A nanobody against a Bacillota prophage protein: one mutation trial after another

The surface that this binder covers is a mixed one. Greasy and aromatic side chains sit in its middle, small residues line a neighbouring loop, and several positive charges are spread around them. The target is a prophage protein from Bacillota, possibly one domain of it, and the binder is a nanobody, a single antibody domain that makes contact mainly through its three CDR loops. Structures and outcomes alike were computed, not measured: whether each mutation helped, hurt or did nothing is a model's judgement.

Target sequence: MYVNKESVKEKNFLASAKYQNFTEQVDDTGIKADEKGRKIVQAGTVYKKGEKAIGLVFADVDVTYGPQPAAIMVEGYVLEARLPAVVSSEDKATMTGIKFR
Starting binder sequence: QVQLQESGGGLVQAGGSLRLSCAASGNISNIVEMGWYRQAPGKERELVASIFELGYTDYADSVKGRFTISRDNAKNTVYLQMNSLKPEDTAVYYCAAEDYDLAIPGGNGEDRFQYWGQGTQVTVSS

Residues are numbered sequentially along each chain, not by an antibody scheme. On the target, the loop from Leu14 to Tyr19 and the strand residues Glu75, Tyr77 and Leu79 form most of the site, with Arg82, Lys99 and Arg101 adding positive charge. In the starting model, the binder's CDR1 met target residues Ser16, Lys18, Tyr77 and Arg101. Its CDR2 covered the small-residue loop and Leu79, and its CDR3 lay across Tyr77 and Arg101. Each trial below changed the baseline, meaning the best design so far.

Trial 1. The mutation was V32Q, in CDR1. Val32 had rested against the target's Ser16, Lys18 and Tyr77. For the binder in complex with the target, the V32Q variant was predicted to be a strongly affinity-reducing change, so the baseline stayed as it was. Gln32 kept only the contact with Tyr77, and the binder's Tyr100 lost its hydrogen bond to the target's Glu75. A likely reason is that a polar side chain replaced a nonpolar one where the contact was mostly packing.

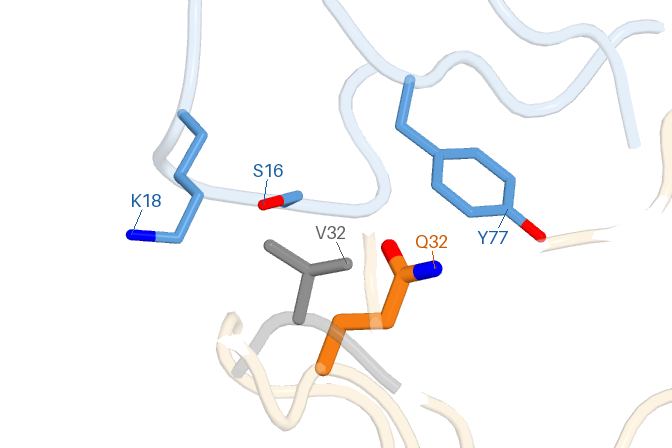
Close-up of V32Q with the target's Ser16, Lys18 and Tyr77; the old side chain is gray, the new one orange and the target's residues blue. Each close-up shows one of several predicted models, with close polar atoms joined by dashes; only those that persist from model to model count as bonds in the text.

Trial 2. The mutations were Y56L + R112K. Tyr56, in CDR2, had lain against the target's Leu79. Arg112, in CDR3, had touched the target's Arg101 despite their like charges. Modelled in complex with the target, the double variant was seemingly a weaker binder, and the baseline was kept. Leu56 still reached Leu79 and added Arg82, while Lys112 stayed near Arg101 without packing against it. Losing the aromatic ring at position 56 may have mattered, but the pair cannot be separated here.

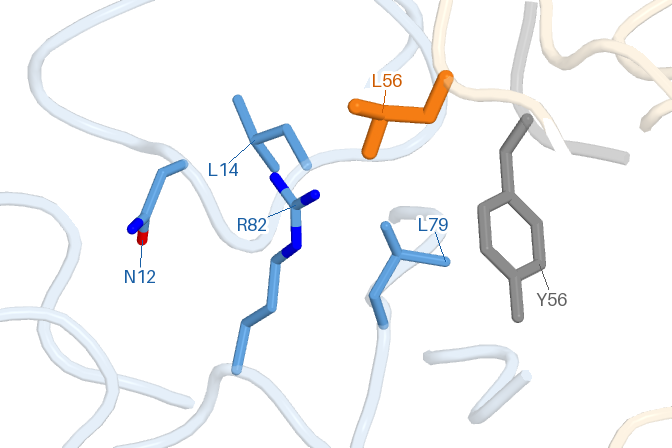
Close-up of Y56L with the target's Asn12, Leu14, Leu79 and Arg82.

Trial 3. The mutation was N30L, in CDR1. Asn30 had hydrogen-bonded to the target's Lys18. The predicted binding outlook for N30L was positive, a plain gain, and Leu30 was carried into the new baseline. Leu30 packed against Lys18 in place of the hydrogen bond. Nearby, the binder's Leu54 gained a backbone-to-backbone hydrogen bond with the target's Ala15 and a contact with Ala17, though Ser29 lost its backbone hydrogen bond to Lys18. Nonpolar contact with the long lysine side chain may have made up for the lost polar ones, but the contacts do not settle it.

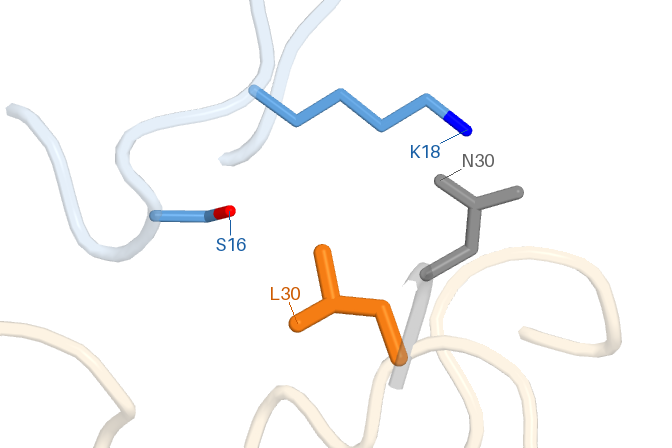
Close-up of N30L with the target's Ser16 and Lys18.

Trial 4. The mutations were V32N + L54M. In this baseline Val32 touched the target's Tyr77, while Leu54, in CDR2, sat against Leu14, Ala15, Ser16 and Ala17 and shared a backbone hydrogen bond with Ala15. In this model, the pair appeared to leave the binder worse at binding the target, and neither mutation was kept. Yet Asn32 still touched Tyr77, and Met54 held every contact that Leu54 had made. The listed contacts therefore do not explain the loss; a polar residue at position 32 is one suspect, in keeping with V32Q.

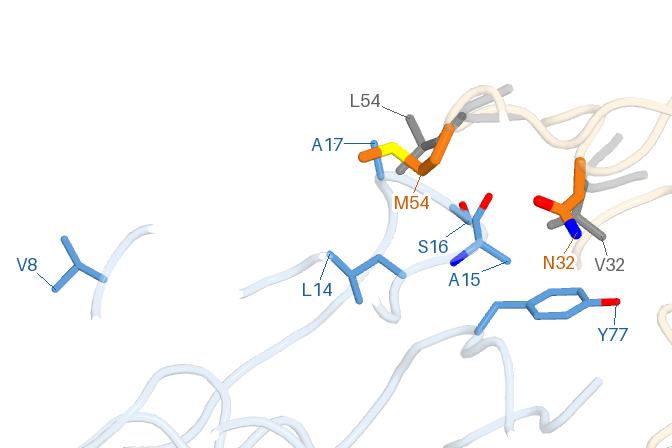
Close-up of V32N + L54M with the target's Val8, Leu14, Ala15, Ser16, Ala17 and Tyr77.

Trial 5. The mutation was Y100L, in CDR3. Tyr100 had packed against the target's Ser16, Lys18 and Tyr77, and its side chain had hydrogen-bonded to the backbone of Lys18. The Y100L variant behaved in the model as a compromised binder, and Tyr100 stayed. Leu100 still met Lys18 and Tyr77, and its backbone hydrogen-bonded to Tyr77, but the contact with Ser16 was gone, as was a salt bridge between the binder's Asp101 and Lys18. Leucine has neither an aromatic ring nor a hydroxyl, which probably accounts for part of the loss.

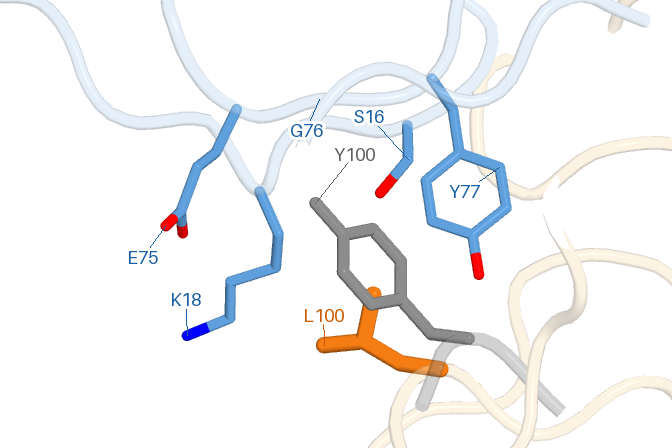
Close-up of Y100L with the target's Ser16, Lys18, Glu75, Gly76 and Tyr77.

Trial 6. The mutation was L54W. Leu54 had its place against the target's Leu14, Ala15, Ser16 and Ala17, with the backbone hydrogen bond to Ala15. For the binder in complex with the target, L54W was predicted to be an affinity-reducing change, and a large one, so the baseline did not move. The model gave no reliable placement for the variant, so its new contacts cannot be read. Tryptophan is much larger than leucine and may simply not have fitted.

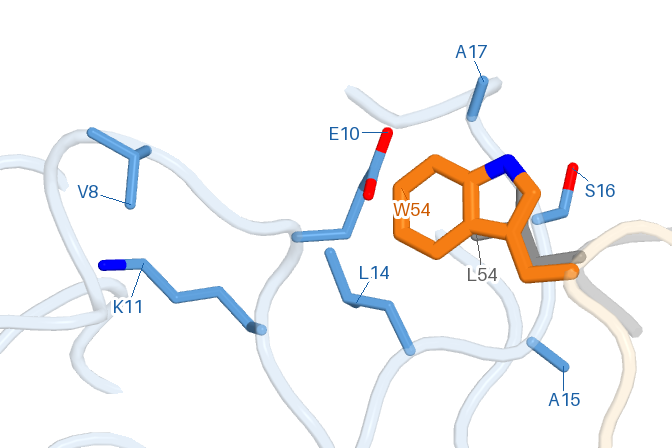
Close-up of L54W with the target's Val8, Glu10, Lys11, Leu14, Ala15, Ser16 and Ala17.

Trial 7. The mutations were F52E + G106N. Phe52, in CDR2, had packed against the target's Ala15, Leu79 and Arg101; Gly106, in CDR3, had only grazed Arg101. Modelled with the target, the double variant was seemingly a much weaker binder, and both mutations were dropped. Again no dependable pose emerged. Glutamate could in principle pair with Arg101, but it cannot replace the nonpolar contact of a phenylalanine ring. That may be the cause, though G106N was not tested apart.

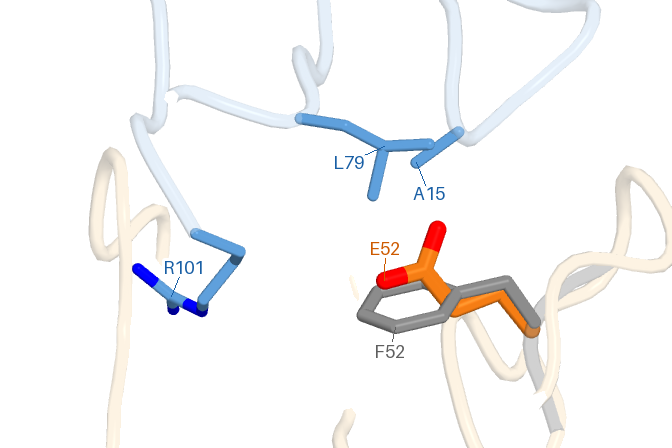
Close-up of F52E, laid onto the earlier design's pose, with the target's Ala15, Leu79 and Arg101.

Trial 8. The mutation was Y100W. Tyr100 still had the contacts described in trial 5: packing against the target's Ser16, Lys18 and Tyr77, and a side-chain hydrogen bond to the backbone of Lys18. The predicted binding outlook for Y100W was neutral, and the baseline kept its tyrosine. Trp100 packed against Lys18 and Tyr77, and its backbone hydrogen-bonded to Tyr77. Leu100 had shown those same contacts, so the list alone does not separate the two; the retained aromatic ring is a plausible difference.

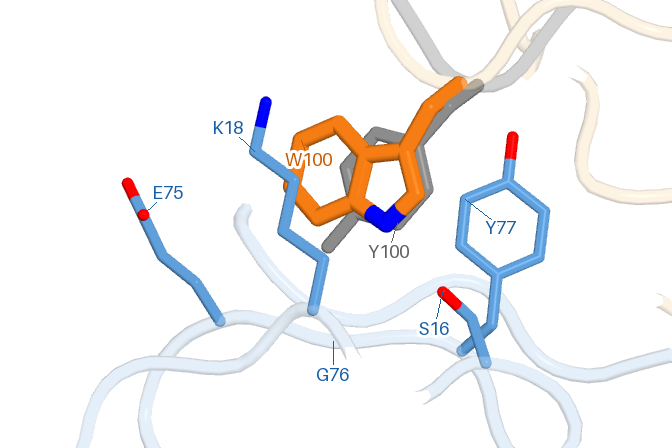
Close-up of Y100W with the target's Ser16, Lys18, Glu75, Gly76 and Tyr77.

Trial 9. The mutation was E98R, in CDR3. Glu98 had hydrogen-bonded to and packed against the target's Tyr77, and had formed a salt bridge with Arg101. In this model, E98R appeared to leave the binder plainly better at binding the target, and Arg98 joined Leu30 in the baseline. Arg98 kept only the packing against Tyr77. However, the binder's Asp58 now formed a salt bridge with Arg101, and the backbone of Tyr100 hydrogen-bonded to Tyr77. Asp58 may have taken over the charge pairing that Glu98 gave up.

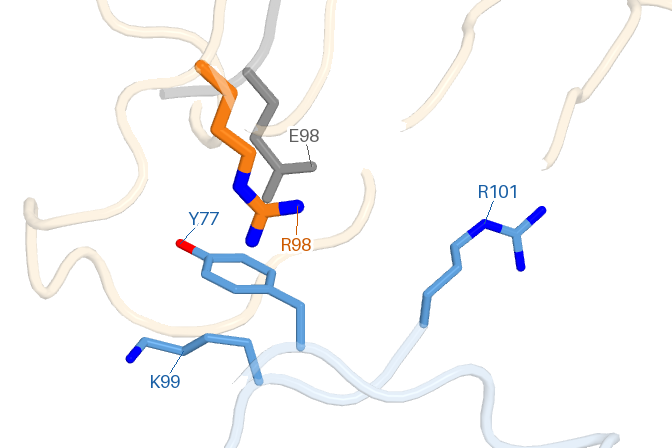
Close-up of E98R with the target's Tyr77, Lys99 and Arg101.

Trial 10. The mutations were Y100L + A103K, both in CDR3. Tyr100 had packed against the target's Ser16, Lys18 and Tyr77, with hydrogen bonds to the backbone of Lys18 and, through its own backbone, to Tyr77. Ala103 had scarcely met Lys99. The double variant behaved in the model as a badly compromised binder, and the baseline stood. Leu100 kept its packing against Lys18 and Tyr77 but lost both hydrogen bonds, and Lys103 met Lys99 no more closely than alanine had. The missing ring and hydroxyl are again a likely factor, though A103K may have contributed.

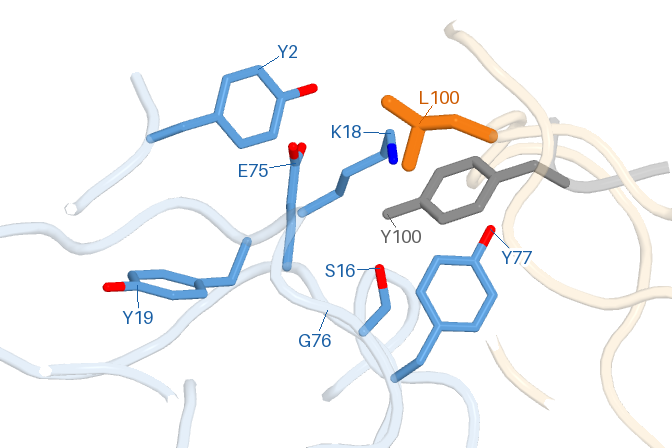
Close-up of Y100L from the Y100L + A103K variant, with the target's Tyr2, Ser16, Lys18, Tyr19, Glu75, Gly76 and Tyr77.

Trial 11. The mutation was L54Q. Leu54 still lay along the target's loop from Leu14 to Ala17, with its backbone hydrogen bond to Ala15. For the binder in complex with the target, L54Q was predicted to be a strongly affinity-reducing change, and Leu54 was retained. The model could not place the variant with any certainty. Glutamine is polar, and so probably a poor substitute in a largely nonpolar contact.

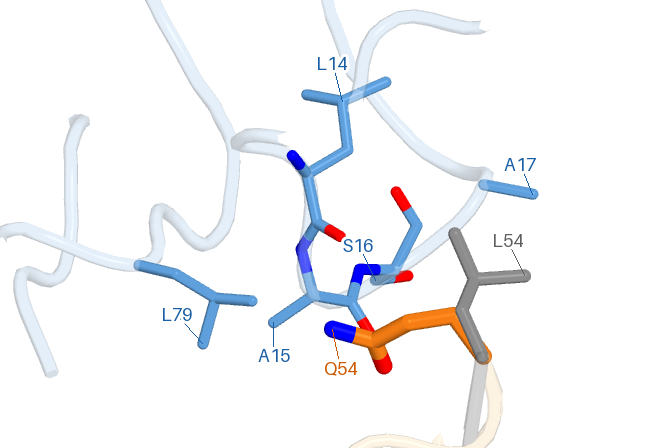
Close-up of L54Q, laid onto the earlier design's pose, with the target's Leu14, Ala15, Ser16, Ala17 and Leu79.

Trial 12. The mutation was Y100L, this time alone on the baseline carrying Arg98. Tyr100 had the same packing and two hydrogen bonds as in trial 10. Modelled with the target, this variant was seemingly a much weaker binder, and it was not kept. No trustworthy pose was found. Losing the tyrosine was thus enough for a large predicted drop without A103K, consistent with a need for its ring, its hydroxyl or both.

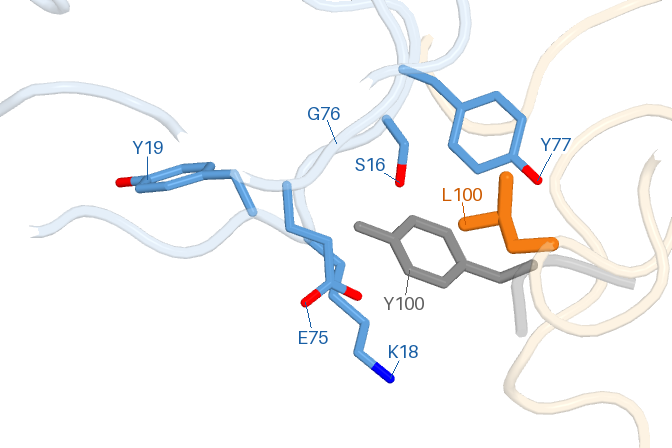
Close-up of Y100L, laid onto the earlier design's pose, with the target's Ser16, Lys18, Tyr19, Glu75, Gly76 and Tyr77.

Trial 13. The mutation was Y100N. It replaced the same Tyr100, with its packing against the target's Ser16, Lys18 and Tyr77 and its two hydrogen bonds. The predicted binding outlook for Y100N was negative, a plain loss, and the baseline held. Asn100 touched only Lys18. The binder's Leu102 gained contact with Glu75 and a backbone hydrogen bond to Lys99, which evidently did not compensate in the model. Asparagine is small and has no ring to lay against Tyr77, a probable reason.

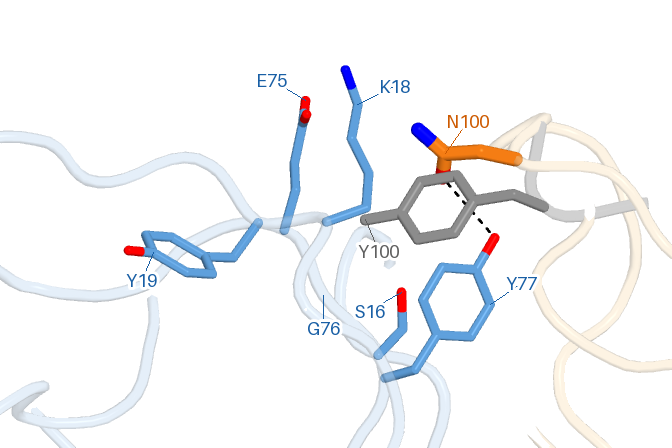
Close-up of Y100N with the target's Ser16, Lys18, Tyr19, Glu75, Gly76 and Tyr77.

Trial 14. The mutations were L54I + Y56D, both in CDR2. Leu54 had packed along the target's Leu14 to Ala17, and Tyr56 against Leu79. In this model, the pair appeared to leave the binder much worse at binding the target, and both were discarded. Neither new side chain could be placed reliably. Aspartate puts a charge where an aromatic ring had met a leucine, which may explain much of the drop, but the share due to L54I is unknown.

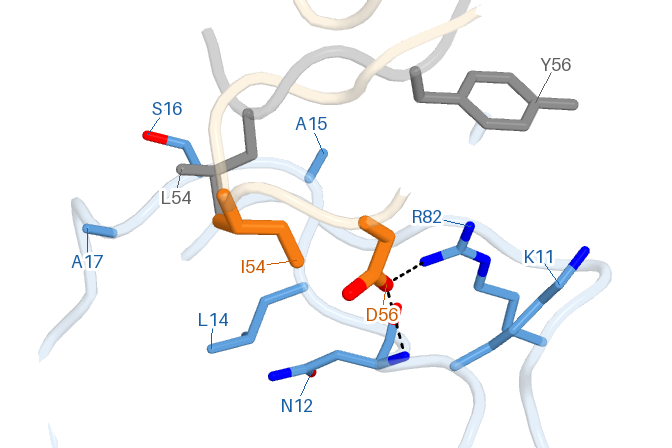
Close-up of L54I + Y56D with the target's Lys11, Asn12, Leu14, Ala15, Ser16, Ala17 and Arg82.

Trial 15. The mutation was Y56Q. Tyr56 had rested against the target's Leu79. The variant behaved in the model as a severely compromised binder, and Tyr56 remained. Gln56 actually gained contacts: its side chain hydrogen-bonded to the backbone of Leu14, and it touched both Leu79 and Arg82. Elsewhere, Asp58 lost its salt bridge with Arg101, and Arg98 came away from Tyr77. Glutamine lacks the aromatic ring, and its new polar contact apparently did not make up for that.

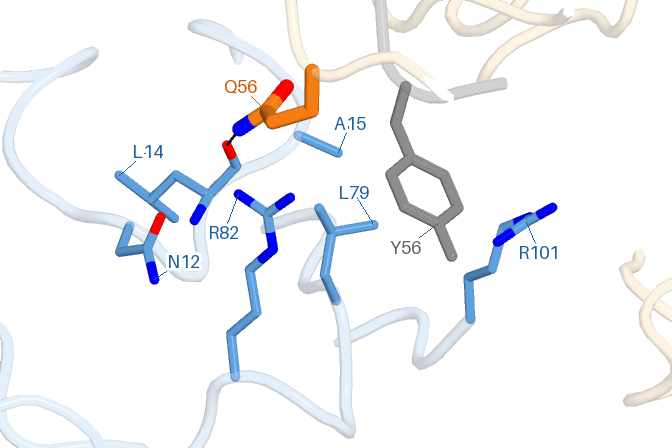
Close-up of Y56Q with the target's Asn12, Leu14, Ala15, Leu79, Arg82 and Arg101.

Trial 16. The mutations were Y56E + Y100M. Tyr56 had lain against the target's Leu79; Tyr100 had packed against Ser16, Lys18 and Tyr77 and made its two hydrogen bonds. For the binder in complex with the target, the double variant was predicted to be a strongly affinity-reducing change, and the baseline was unchanged. Glu56 touched Leu79 and formed a salt bridge with Arg82, while Met100 kept Lys18, Tyr77 and the backbone hydrogen bond to Tyr77. Two aromatic rings were lost together, perhaps more than one new salt bridge could repay.

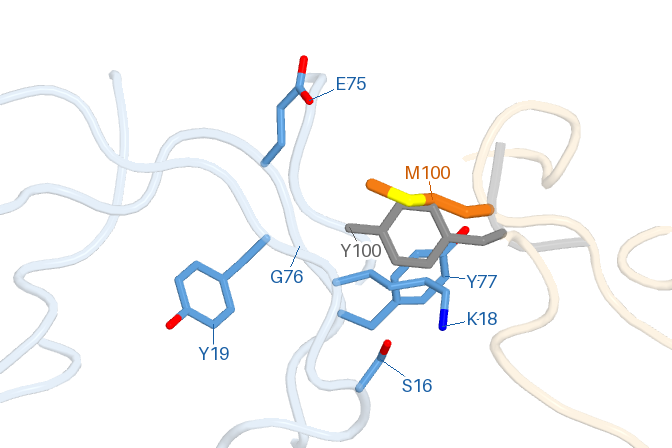
Close-up of Y100M from the Y56E + Y100M variant, with the target's Ser16, Lys18, Tyr19, Glu75, Gly76 and Tyr77.

Trial 17. The mutations were D58S + R98K. Asp58, in CDR2, had formed a salt bridge with the target's Arg101, and Arg98 had packed against Tyr77. Modelled with the target, the double variant was seemingly a much weaker binder, and both residues were left in place. The model offered no reliable pose. Serine carries no charge and cannot form that salt bridge, a likely contributor, although R98K may also have cost something.

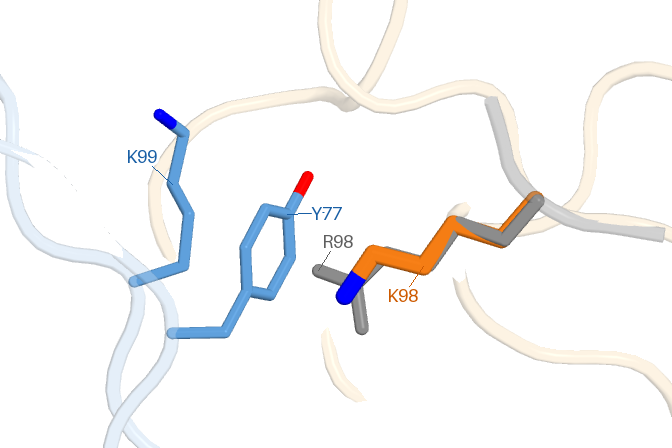
Close-up of R98K from the D58S + R98K variant, laid onto the earlier design's pose, with the target's Tyr77 and Lys99.

Trial 18. The mutations were L30N + E53D, the first restoring the starting residue. Leu30 had packed against the target's Lys18; Glu53, in CDR2, had hydrogen-bonded to and touched Ser16. The predicted binding outlook for the pair was positive, a plain gain, and the new baseline carried Asn30, Asp53 and Arg98. Asn30 hydrogen-bonded to Lys18, and Asp53 kept its contacts with Ser16 while its side chain added a hydrogen bond to the backbone of Ala17. Val32 also regained Ser16 and Lys18. These polar contacts may underlie the gain, but neither mutation can claim it alone.

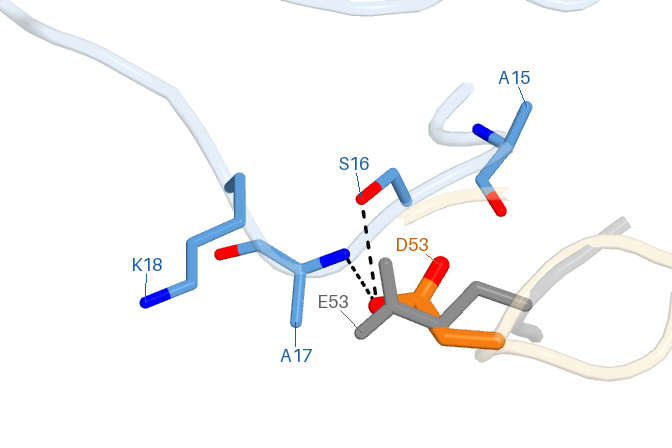
Close-up of E53D from the L30N + E53D variant, with the target's Ala15, Ser16, Ala17 and Lys18.

Trial 19. The mutation was D101L, in CDR3. Asp101 had come only marginally close to the target's Tyr77. In this model, D101L appeared to leave the binder worse at binding the target, and Asp101 was kept. Leu101 made no lasting contact with the target. The contacts explain little; losing a negative charge near a surface rich in positive ones is a possible reason.

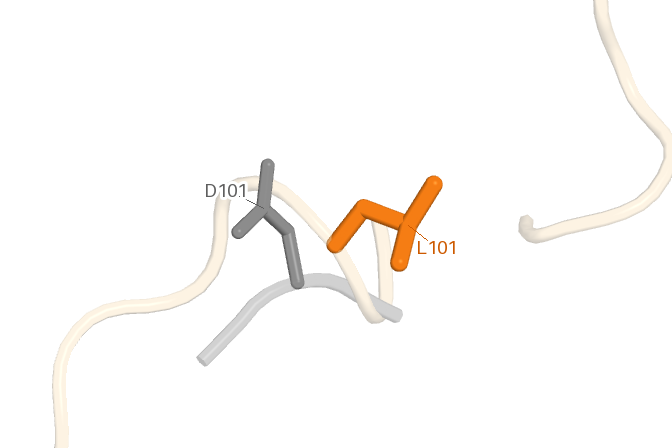
Close-up of D101L, with no target residue close enough to be drawn.

The overall best was therefore the baseline set in trial 18. It differs from the start by E53D + E98R, with Asn30 back in place, and it was predicted to bind far better than the starting design.

Final binder sequence: QVQLQESGGGLVQAGGSLRLSCAASGNISNIVEMGWYRQAPGKERELVASIFDLGYTDYADSVKGRFTISRDNAKNTVYLQMNSLKPEDTAVYYCAARDYDLAIPGGNGEDRFQYWGQGTQVTVSS

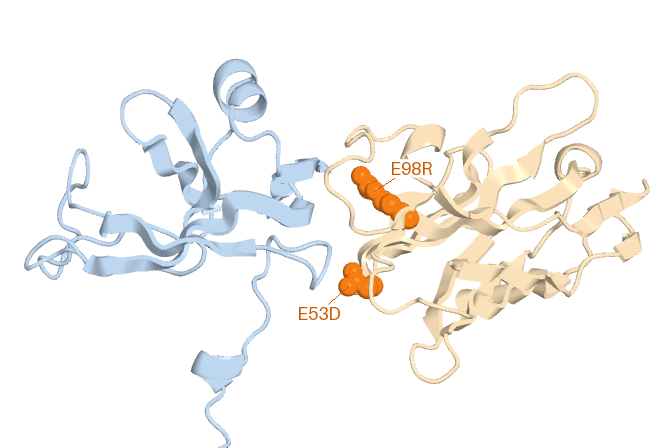
The whole final complex, with the target pale blue, the binder pale orange and the side chains that differ from the start shown as orange spheres.

What this target wants from a binder, as far as the predictions go, is a nonpolar and aromatic core ringed by well-placed polar and acidic groups. At position 100, facing the target's Lys18 and Tyr77, they favor an aromatic residue: tyrosine, with tryptophan about equal on an earlier baseline. Leucine and asparagine each lost there alone. At position 56, against Leu79, tyrosine is favored; glutamine failed alone, and leucine, aspartate and glutamate failed in pairs. Position 54, on the small-residue loop, favors leucine, since tryptophan and glutamine both lost heavily, while methionine and isoleucine were seen only in losing pairs. Position 32 favors valine over glutamine, and probably over asparagine.

Around that core, arginine at position 98 is favored over glutamate, even close to the target's Arg101. An acid at position 58 probably helps by pairing with Arg101, and phenylalanine at position 52 probably matters too, but both were tested only in pairs. Aspartate at position 53 came in with a gain shared with Asn30. Position 30 itself is less clear, since leucine improved one baseline and asparagine returned in a later improvement. Aspartate at position 101 is worth keeping, though its contacts do not show why.

The predictions advise against trading the aromatic rings at positions 56 and 100 for smaller or flexible side chains, against putting polar or very bulky groups at position 54, and against assuming that a new hydrogen bond or salt bridge will repay lost packing.